User: The target is an HTH arsR-type domain-containing protein: MAGDTPETDADERVFKALASSTRRRILDTLAASSRTTGELCAAFPDLDRTTVLQHLRVLERADLVTGRRVGRERHLSLAPLPIKRIHDRWIASYTRAAVDLLDRLDS
The starting design is a 79-residue minibinder: SEKIRGLEELIASLDDAIEFQAFLERIILRAYKREAPTNGRAAALYKKDKKEFKEAGDLWHRLKRRIQRLRREAIAAAQ

This is the structural model for those sequences.
């Protein structure tokens, strides 16, 4: 069990964070603009505040969302680097497999 | 037939992959674009990554079109 690198653990947290449709919707919301915690909770009225905060904790642990306190409010922003790392490391390799599959299907 | 059904399932999986790729692209590019006016590095990354995402998306769509062609050929052969 040698899968103990910090990058592997970080990628696992990102994949876990992205596995929820609710968390993907939160990321879409924050991609459009940063929001206070209250504004974010208001954007999801069918979820109670505790549920939204639990999702935020998962997103923050994955470094996909950062928070900054400005006065009495906490401002949440999307951090794109972990998603870019997933794309470059994992999606690009599947793209190569897709090219290989295309070549086999054309033969 | 089972061949046709397998191709249809693969097409559905490709649609999911294309949607996921589009989601990743949207998230990354919007974040860079928001910083670009005050951050030259974010502006450079936006331009570079936008091109790379377009190229990857074109590849996924090309794969889907090839699988769709195989499905049409299988249907025609089965009559």
């Amino acid at each position: 069990m040698a899968g103990d690198t910090p990058e592997t653990d970080a990628d696992e947290r990102v994949f876990k964070a992205l596995a929820s449709s609710t968390r993907r919707r939160i990321l879409d919301t924050l991609a459009a603009s940063s929001r206070t915690t209250g504004e974010l909770c208001a954007a999801f009225p069918d979820l109670d505040r505790t549920t939204v905060l639990q999702h935020l904790r998962v997103l923050e642990r994955a470094d996909l969302v950062t928070g900054r306190r400005v006065g009495r409010e906490r401002h949440l922003s999307l951090a794109p680097l972990p998603i870019k790392r997933i794309h470059d490391r994992w999606i690009a390799s599947y793209t190569r497999a897709a090219v290989d599959l295309l070549d086999r299907l054309d033969s | 037939s089972e061949k046709i059904r397998g191709l249809e399932e693969l097409i559905a999986s490709l649609d999911d992959a294309i949607e996921f790729q589009a989601f990743l692209e949207r998230i990354i590019l919007r974040a860079y674009k928001r910083e670009a006016p005050t951050n030259g590095r974010a502006a450079a990354l936006y331009k570079k990554d936008k091109k790379e995402f377009k190229e990857a998306g074109d590849l996924w769509h090309r794969l889907k079109r090839r699988i769709q062609r195989l499905r049409r050929e299988a249907i025609a052969a089965a009559q």
Where do they meet?

Model: Two binder helices lie across a mostly helical site. The first covers target Leu18, Leu27, Leu78, Pro80 and Ile83, a nonpolar patch bordered by Arg24 and Asp28. The second follows the target from Lys84 past Tyr94 to Leu102 and Asp106. The structures and binding effects described here may be plausible, but all are computed rather than measured.

User: What does G6Q+I67A do?

Model: This candidate is predicted to bind far more tightly and becomes the template, the design on which further changes are made. Neither old residue has a steady target contact. Now Gln6, in the first helix, rests against target Leu105, as do binder Lys3 and Leu7, while Ala67 in the second helix just grazes target Leu102. Replacing glycine may also steady the helix, though the credit cannot be divided between the changes.

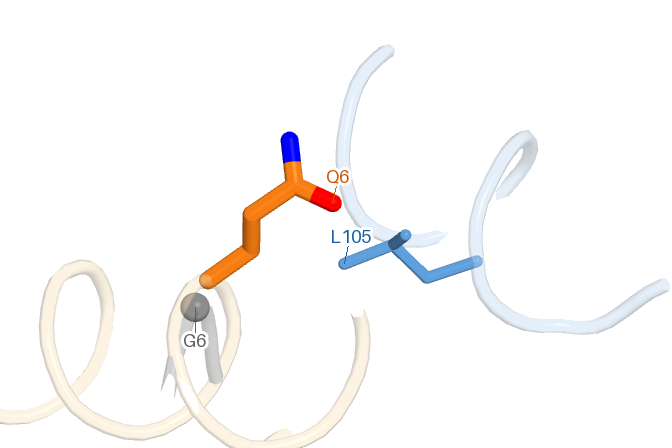
G6Q beside target Leu105, with the old binder laid onto the new pose, the old residue gray, the new one orange and the target blue. Only one of the repeated predictions is pictured each time, with dashes for its possible hydrogen bonds; the text counts only contacts that most of the models share.

User: How does K3L+L45I compare with that template?

Model: It is predicted to bind more weakly, so the template stays. Leu3 still touches target Leu105 but lacks the hydrogen bond Lys3 makes to its backbone, a plausible cost. In the second helix, Ile45 loses the faint contact of Leu45 with target Leu81.

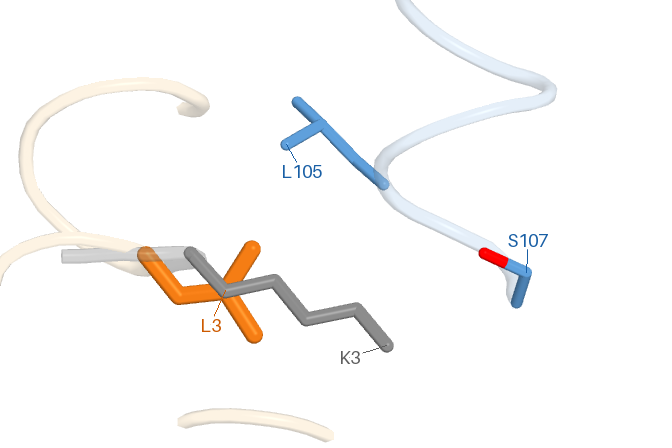
K3L with target Leu105 and Ser107.

User: And L7K+D49I?

Model: This pair is predicted to bind far more weakly and is dropped. In the template, Leu7 lies against target Leu105, and Asp49 in the second helix forms a salt bridge with target Lys84. The candidate cannot be placed reliably, so its contacts are unknown. Putting a charge on a nonpolar contact is one possible cause.

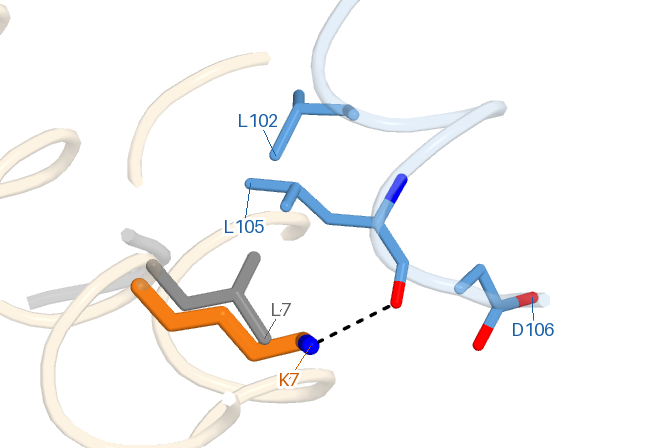
L7K with target Leu102, Leu105 and Asp106.

User: What about replacing two aromatics, with F23Q+W60L?

Model: The result is predicted to bind more tightly, and both changes carry forward. In the first helix, Phe23 leans on target Arg24 and Leu27, whereas Gln23 hydrogen-bonds to the arginine, which may suit this charged edge better. In the second, Leu60 keeps the contacts of Trp60 with target Ile91 and Tyr94 but gives up Trp90 and a hydrogen bond to Thr95. Either change could account for the gain.

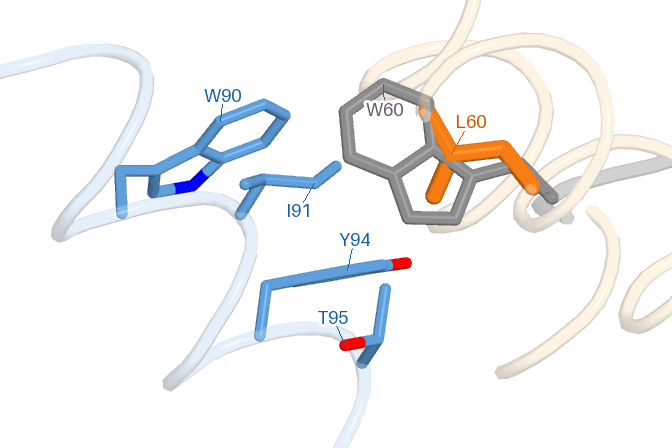
W60L among target Trp90, Ile91, Tyr94 and Thr95.

User: What happens with L7Q+L24Y?

Model: It is predicted to bind far more weakly, and neither change is kept. Gln7 still reaches target Leu105, but offers a polar amide to a hydrocarbon surface. Further along the first helix, Leu24 sits among target Leu18, Ile83 and His87. Tyr24 loses the Ile83 contact, and nearby binder Phe20 parts from target Leu18, Arg24 and Trp90, suggesting that the bigger ring disturbs local packing.

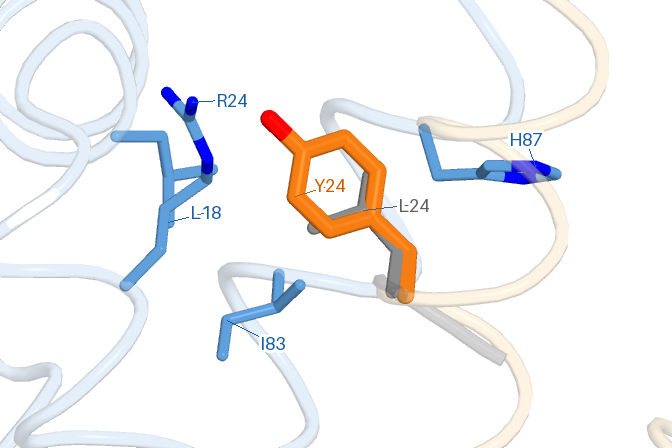
L24Y with target Leu18, Arg24, Ile83 and His87.

User: How does D49L+L60F fare?

Model: Predicted binding is about the same, so the template stands. Leu49 stays against target Lys84 without the salt bridge, while Phe60 adds target Trp90 and Thr95 to the contacts of Leu60. A loss and a gain may cancel, or both may matter little.

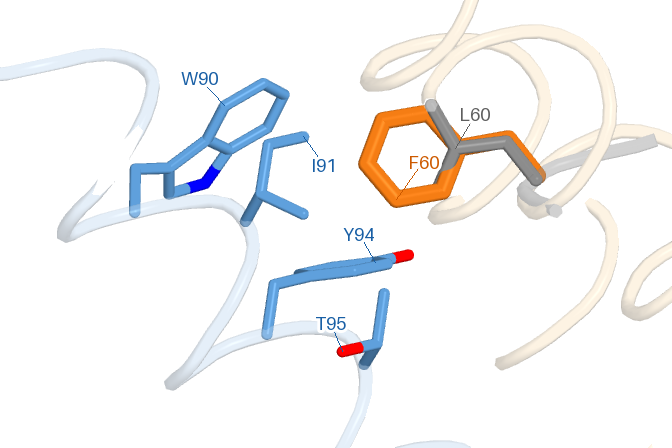
L60F with target Trp90, Ile91, Tyr94 and Thr95.

User: And L10Y+Q23K?

Model: This candidate is predicted to bind more weakly and is set aside. Lys23 replaces the hydrogen bond to target Arg24 with a nearby positive charge, which probably repels it. In the same helix, Leu10 touches target Leu101 and Leu102; Tyr10 trades the latter for target Ala98, hydrogen-bonding to its backbone. That new bond does not rescue the pair.

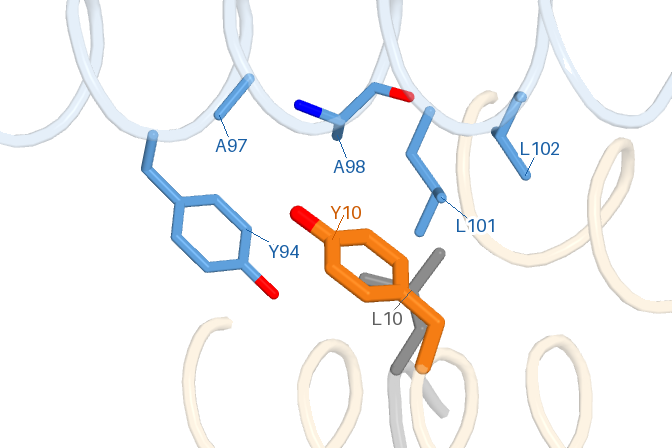
L10Y near target Tyr94, Ala98, Leu101 and Leu102.

User: What does I27E+R34A give?

Model: A design predicted to bind far more weakly, which leaves the template in place. Ile27, in the first helix, nestles among target Arg24, Leu27, Asp28 and Leu78. Glu27 keeps only Asp28, setting acid against acid. Ala34 merely brushes target Ala32, where Arg34 touches target Ser33 and hydrogen-bonds to the backbone of Ala31. Both changes could hurt.

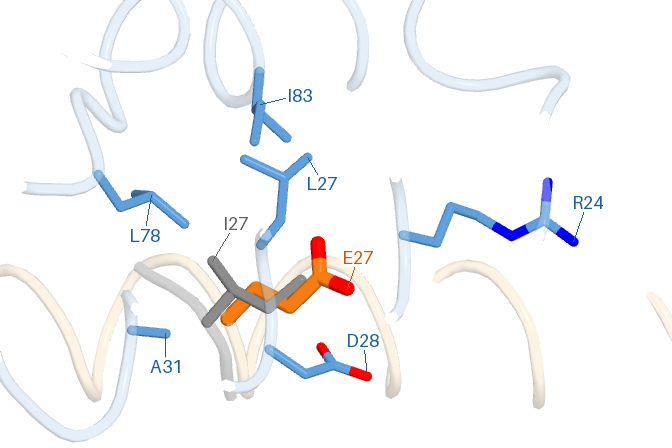
I27E with target Arg24, Leu27, Asp28 and Leu78.

User: What about I28V+A31Y?

Model: With these first-helix changes the binder is predicted to bind more tightly, and it becomes the template. Tyr31 keeps the alanine's contacts with target Ala31 and Pro80 and extends to Leu78. The smaller Val28 holds target Ile83 but lets go of Lys84. Binder Arg34 also gains a hydrogen bond to the backbone of target Leu30. This stretch may settle more snugly, though neither change is tested alone.

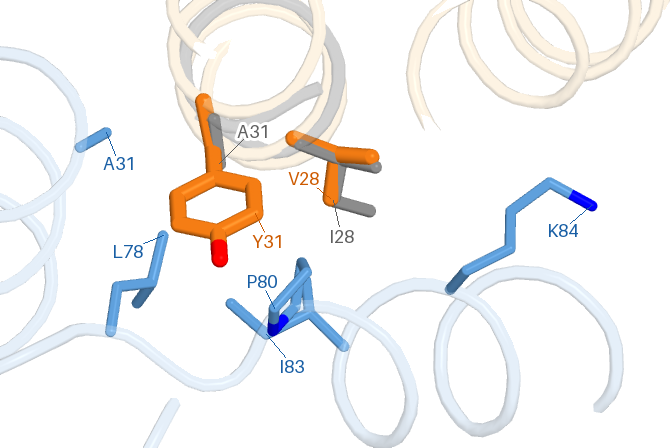
A31Y and I28V with target Ala31, Leu78, Pro80, Ile83 and Lys84.

User: How does I27L+A67L do?

Model: It is predicted to bind more weakly and is not adopted. Compared with Ile27, Leu27 gains target Ile83 but loses Arg24 and Leu78, so shape may matter as well as hydrophobicity. Leu67 finds no steady partner, where Ala67 grazes target Leu102. Binder Lys3 and Gln6 also come away from target Leu105, hinting at a wider shift.

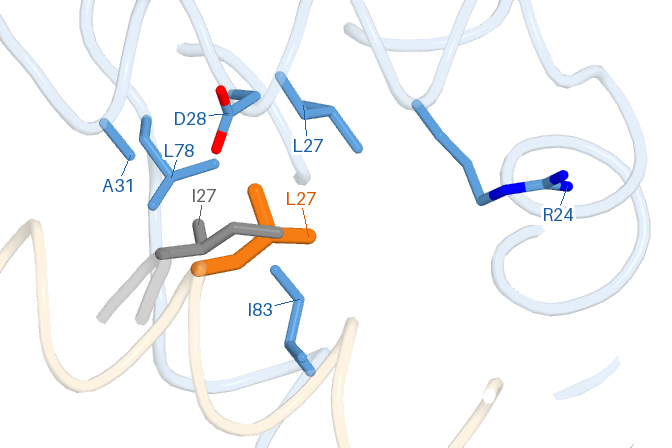
I27L among target Arg24, Leu27, Asp28, Leu78 and Ile83.

User: And R34Q+L70I?

Model: Predicted binding barely moves, and the template is retained. Gln34 lacks the arginine's hydrogen bonds to the backbone of target Leu30 and Ala31. In the second helix, Ile70 touches target Leu102 and Asp106 just as Leu70 does. That aspartate gains a salt bridge with binder Arg69, but also a like-charged neighbour in binder Glu73. The lost bonds seem dispensable or compensated.

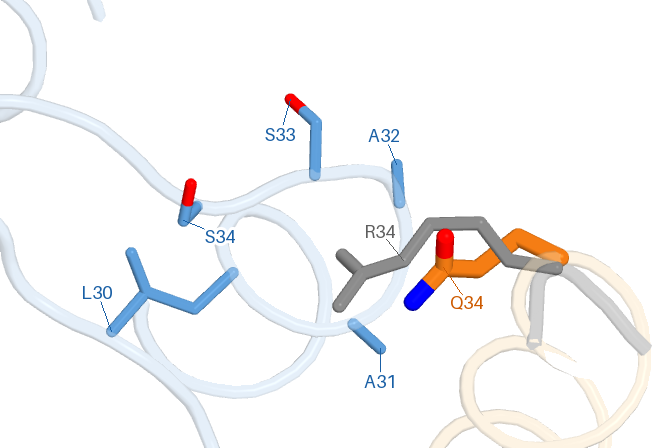
R34Q beside target Leu30, Ala31, Ala32 and Ser33.

User: What comes of L10I+Y31Q?

Model: It is predicted to bind about as tightly as the template, which stays. Ile10 keeps target Leu101 but not Leu102, which binder Ala67 now meets more fully. Gln31 keeps target Leu78 and Pro80 but not Ala31. An aromatic ring therefore seems unnecessary at binder position 31.

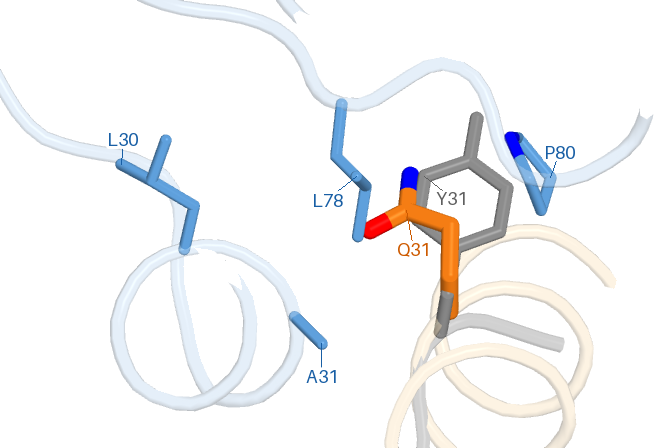
Y31Q with target Leu30, Ala31, Leu78 and Pro80.

User: And Y31S+D49F?

Model: Again predicted binding is essentially unchanged, and nothing carries forward. The small Ser31 touches target Ala31 and Pro80 but falls short of Leu78. Phe49 swaps the salt bridge for packing against target Leu81 and Lys84, and binder Lys48 no longer sits close to that lysine. A lysine has a long hydrocarbon stem, which may explain why a nonpolar neighbour can be tolerated.

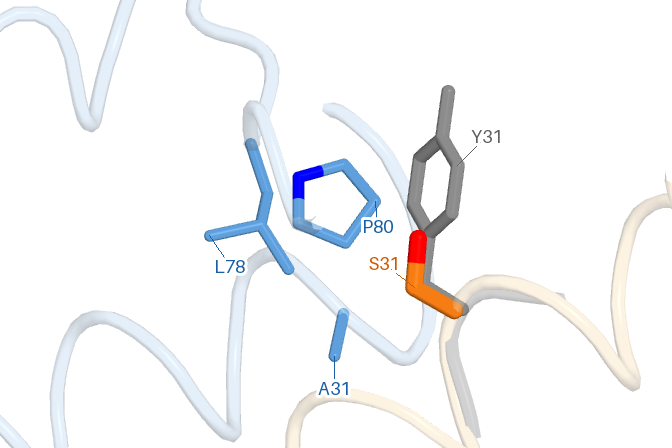
Y31S with target Ala31, Leu78 and Pro80.

User: What does R30F+D49E do?

Model: This one is predicted to bind more weakly, so the template holds. Arg30, in the first helix, forms a salt bridge with target Asp28 and lies over Ala31 and Ala32; Phe30 retains only the Ala31 contact. Since Glu49 preserves the bridge to target Lys84, losing the arginine's charge pairing is the likelier cause.

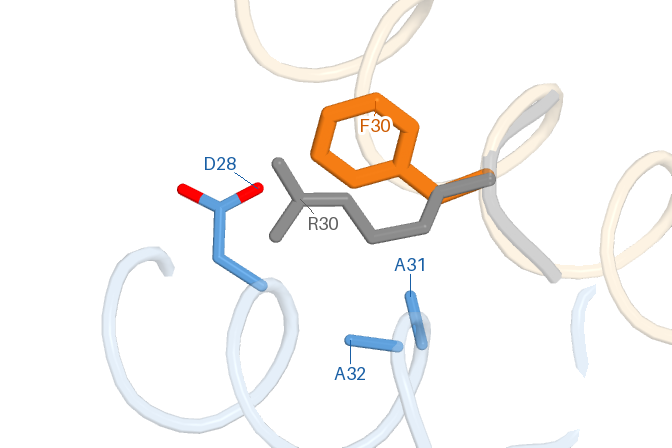
R30F beside target Asp28, Ala31 and Ala32.

User: How about L7F+Y32L?

Model: No real difference in binding is predicted, and the template remains. Phe7 keeps target Leu105 and adds Leu102, while Leu32, also in the first helix, loses the tyrosine's contact with target Pro80. Alongside the lysine and glutamine candidates, this suggests that binder position 7 needs nonpolar character more than one exact shape.

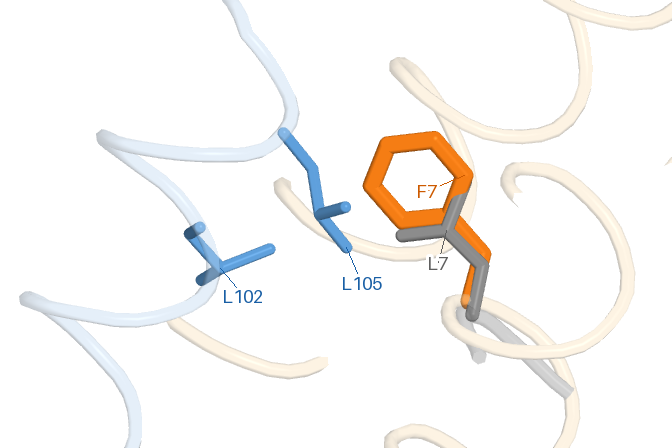
L7F with target Leu102 and Leu105.

User: And K48L+L59F, both in the second helix?

Model: Predicted binding stays level, so neither is taken up. Leu48 removes a positive charge near target Lys84 but makes no steady contact of its own. Phe59 rests on target Thr95 as Leu59 does, its extra bulk finding no new partner.

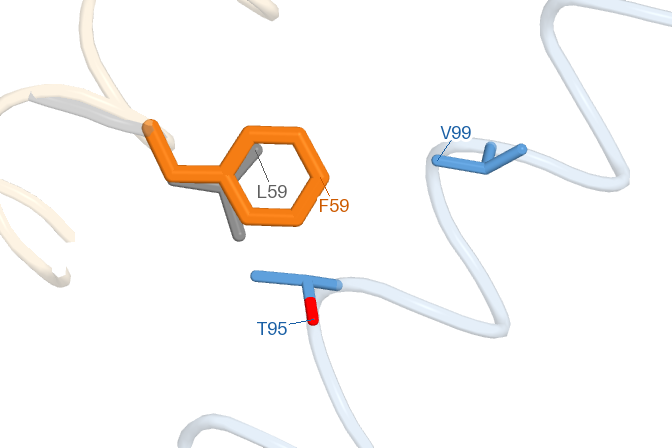
L59F near target Thr95 and Val99.

User: What happens with Q21K+Q23D?

Model: The candidate is predicted to bind about equally well and does not replace the template. In the first helix, Lys21 keeps target Trp90 but loses the glutamine's hydrogen bond to His87. Asp23 turns the hydrogen bond with target Arg24 into a salt bridge, which may offset that loss.

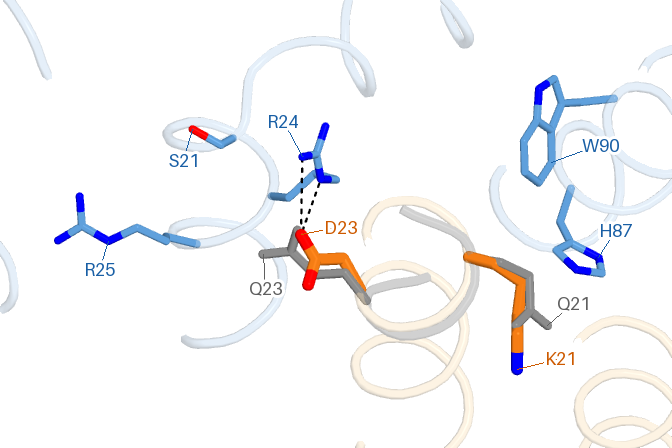
Q21K and Q23D with target Arg24, His87 and Trp90.

User: How does Q6W+I27M compare?

Model: It is predicted to bind more weakly and is discarded. Unlike Gln6, Trp6 has no lasting contact, and binder Lys3 and Leu7 also leave target Leu105. Met27 keeps target Arg24 and Leu27 but exchanges Asp28 and Leu78 for Ile83. The pattern resembles I27L+A67L, so reshaping position 27 may shift the whole helix, though the tryptophan could also contribute.

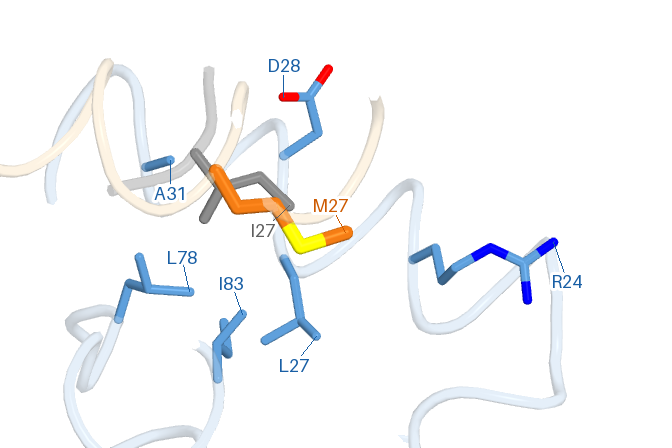
I27M among target Arg24, Leu27, Asp28, Leu78 and Ile83.

User: And Y31F+L60Y?

Model: Together they give a design predicted to bind more weakly, and the template is kept. Phe31 has the same partners as Tyr31. Tyr60 adds target Thr95 to Ile91 and Tyr94, but binder Gln21 loses its hydrogen bond to target His87, and binder Leu24 loses its contact there too. The tyrosine may unsettle that region, although the contacts do not clearly explain why phenylalanine is tolerated at position 60.

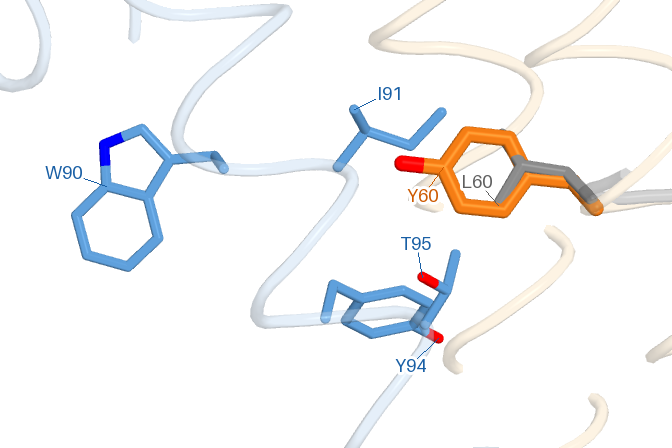
L60Y with target Trp90, Ile91, Tyr94 and Thr95.

User: Which design comes out best overall?

Model: The one carrying G6Q+F23Q+I28V+A31Y+W60L+I67A, which has a confidently modelled interface and is predicted to bind far more tightly than the start.
Its sequence is: SEKIRQLEELIASLDDAIEFQAQLERIVLRYYKREAPTNGRAAALYKKDKKEFKEAGDLLHRLKRRAQRLRREAIAAAQ

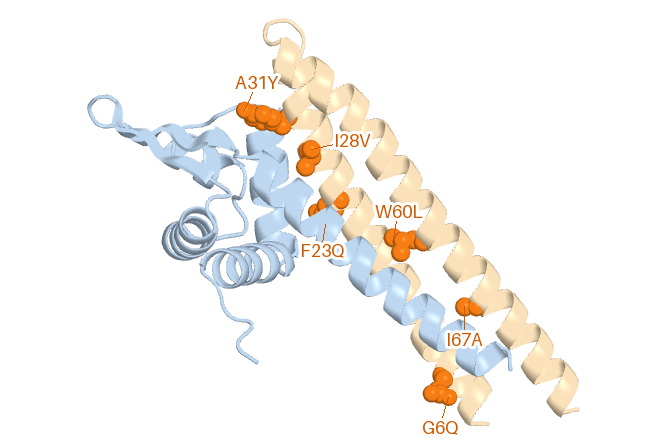
The whole final complex, with the target pale blue, the binder pale orange and side chains that differ from the start as orange spheres.

User: So what does this target want from a binder?

Model: The changes come in pairs, so preferences at single positions are inferences. Early in the first helix, the predictions favor covering target Leu101, Leu102 and Leu105, using binder Lys3, Gln6, leucine or phenylalanine at 7, and an aliphatic residue at 10. On the patch around target Leu18, Leu27, Leu78 and Ile83, they favor binder Phe20, Leu24 and Ile27, followed by Val28 with Tyr31, though 31 also accepts glutamine or serine.

At the charged edge, they favor glutamine or aspartate at 23 facing target Arg24, and arginine at 30 facing target Asp28. In the second helix, leucine or phenylalanine at 60 suits target Ile91 and Tyr94, and alanine suits 67, while 48, 49 and 59 allow some variety. Binder Leu63 and Arg66 also sit against target Leu102 but, like Phe20, are never varied.

The predictions argue against polar or charged residues at 7, a bulky ring at 24, replacing Ile27 even with similar nonpolar residues, and placing like charges beside target Arg24 or Asp28.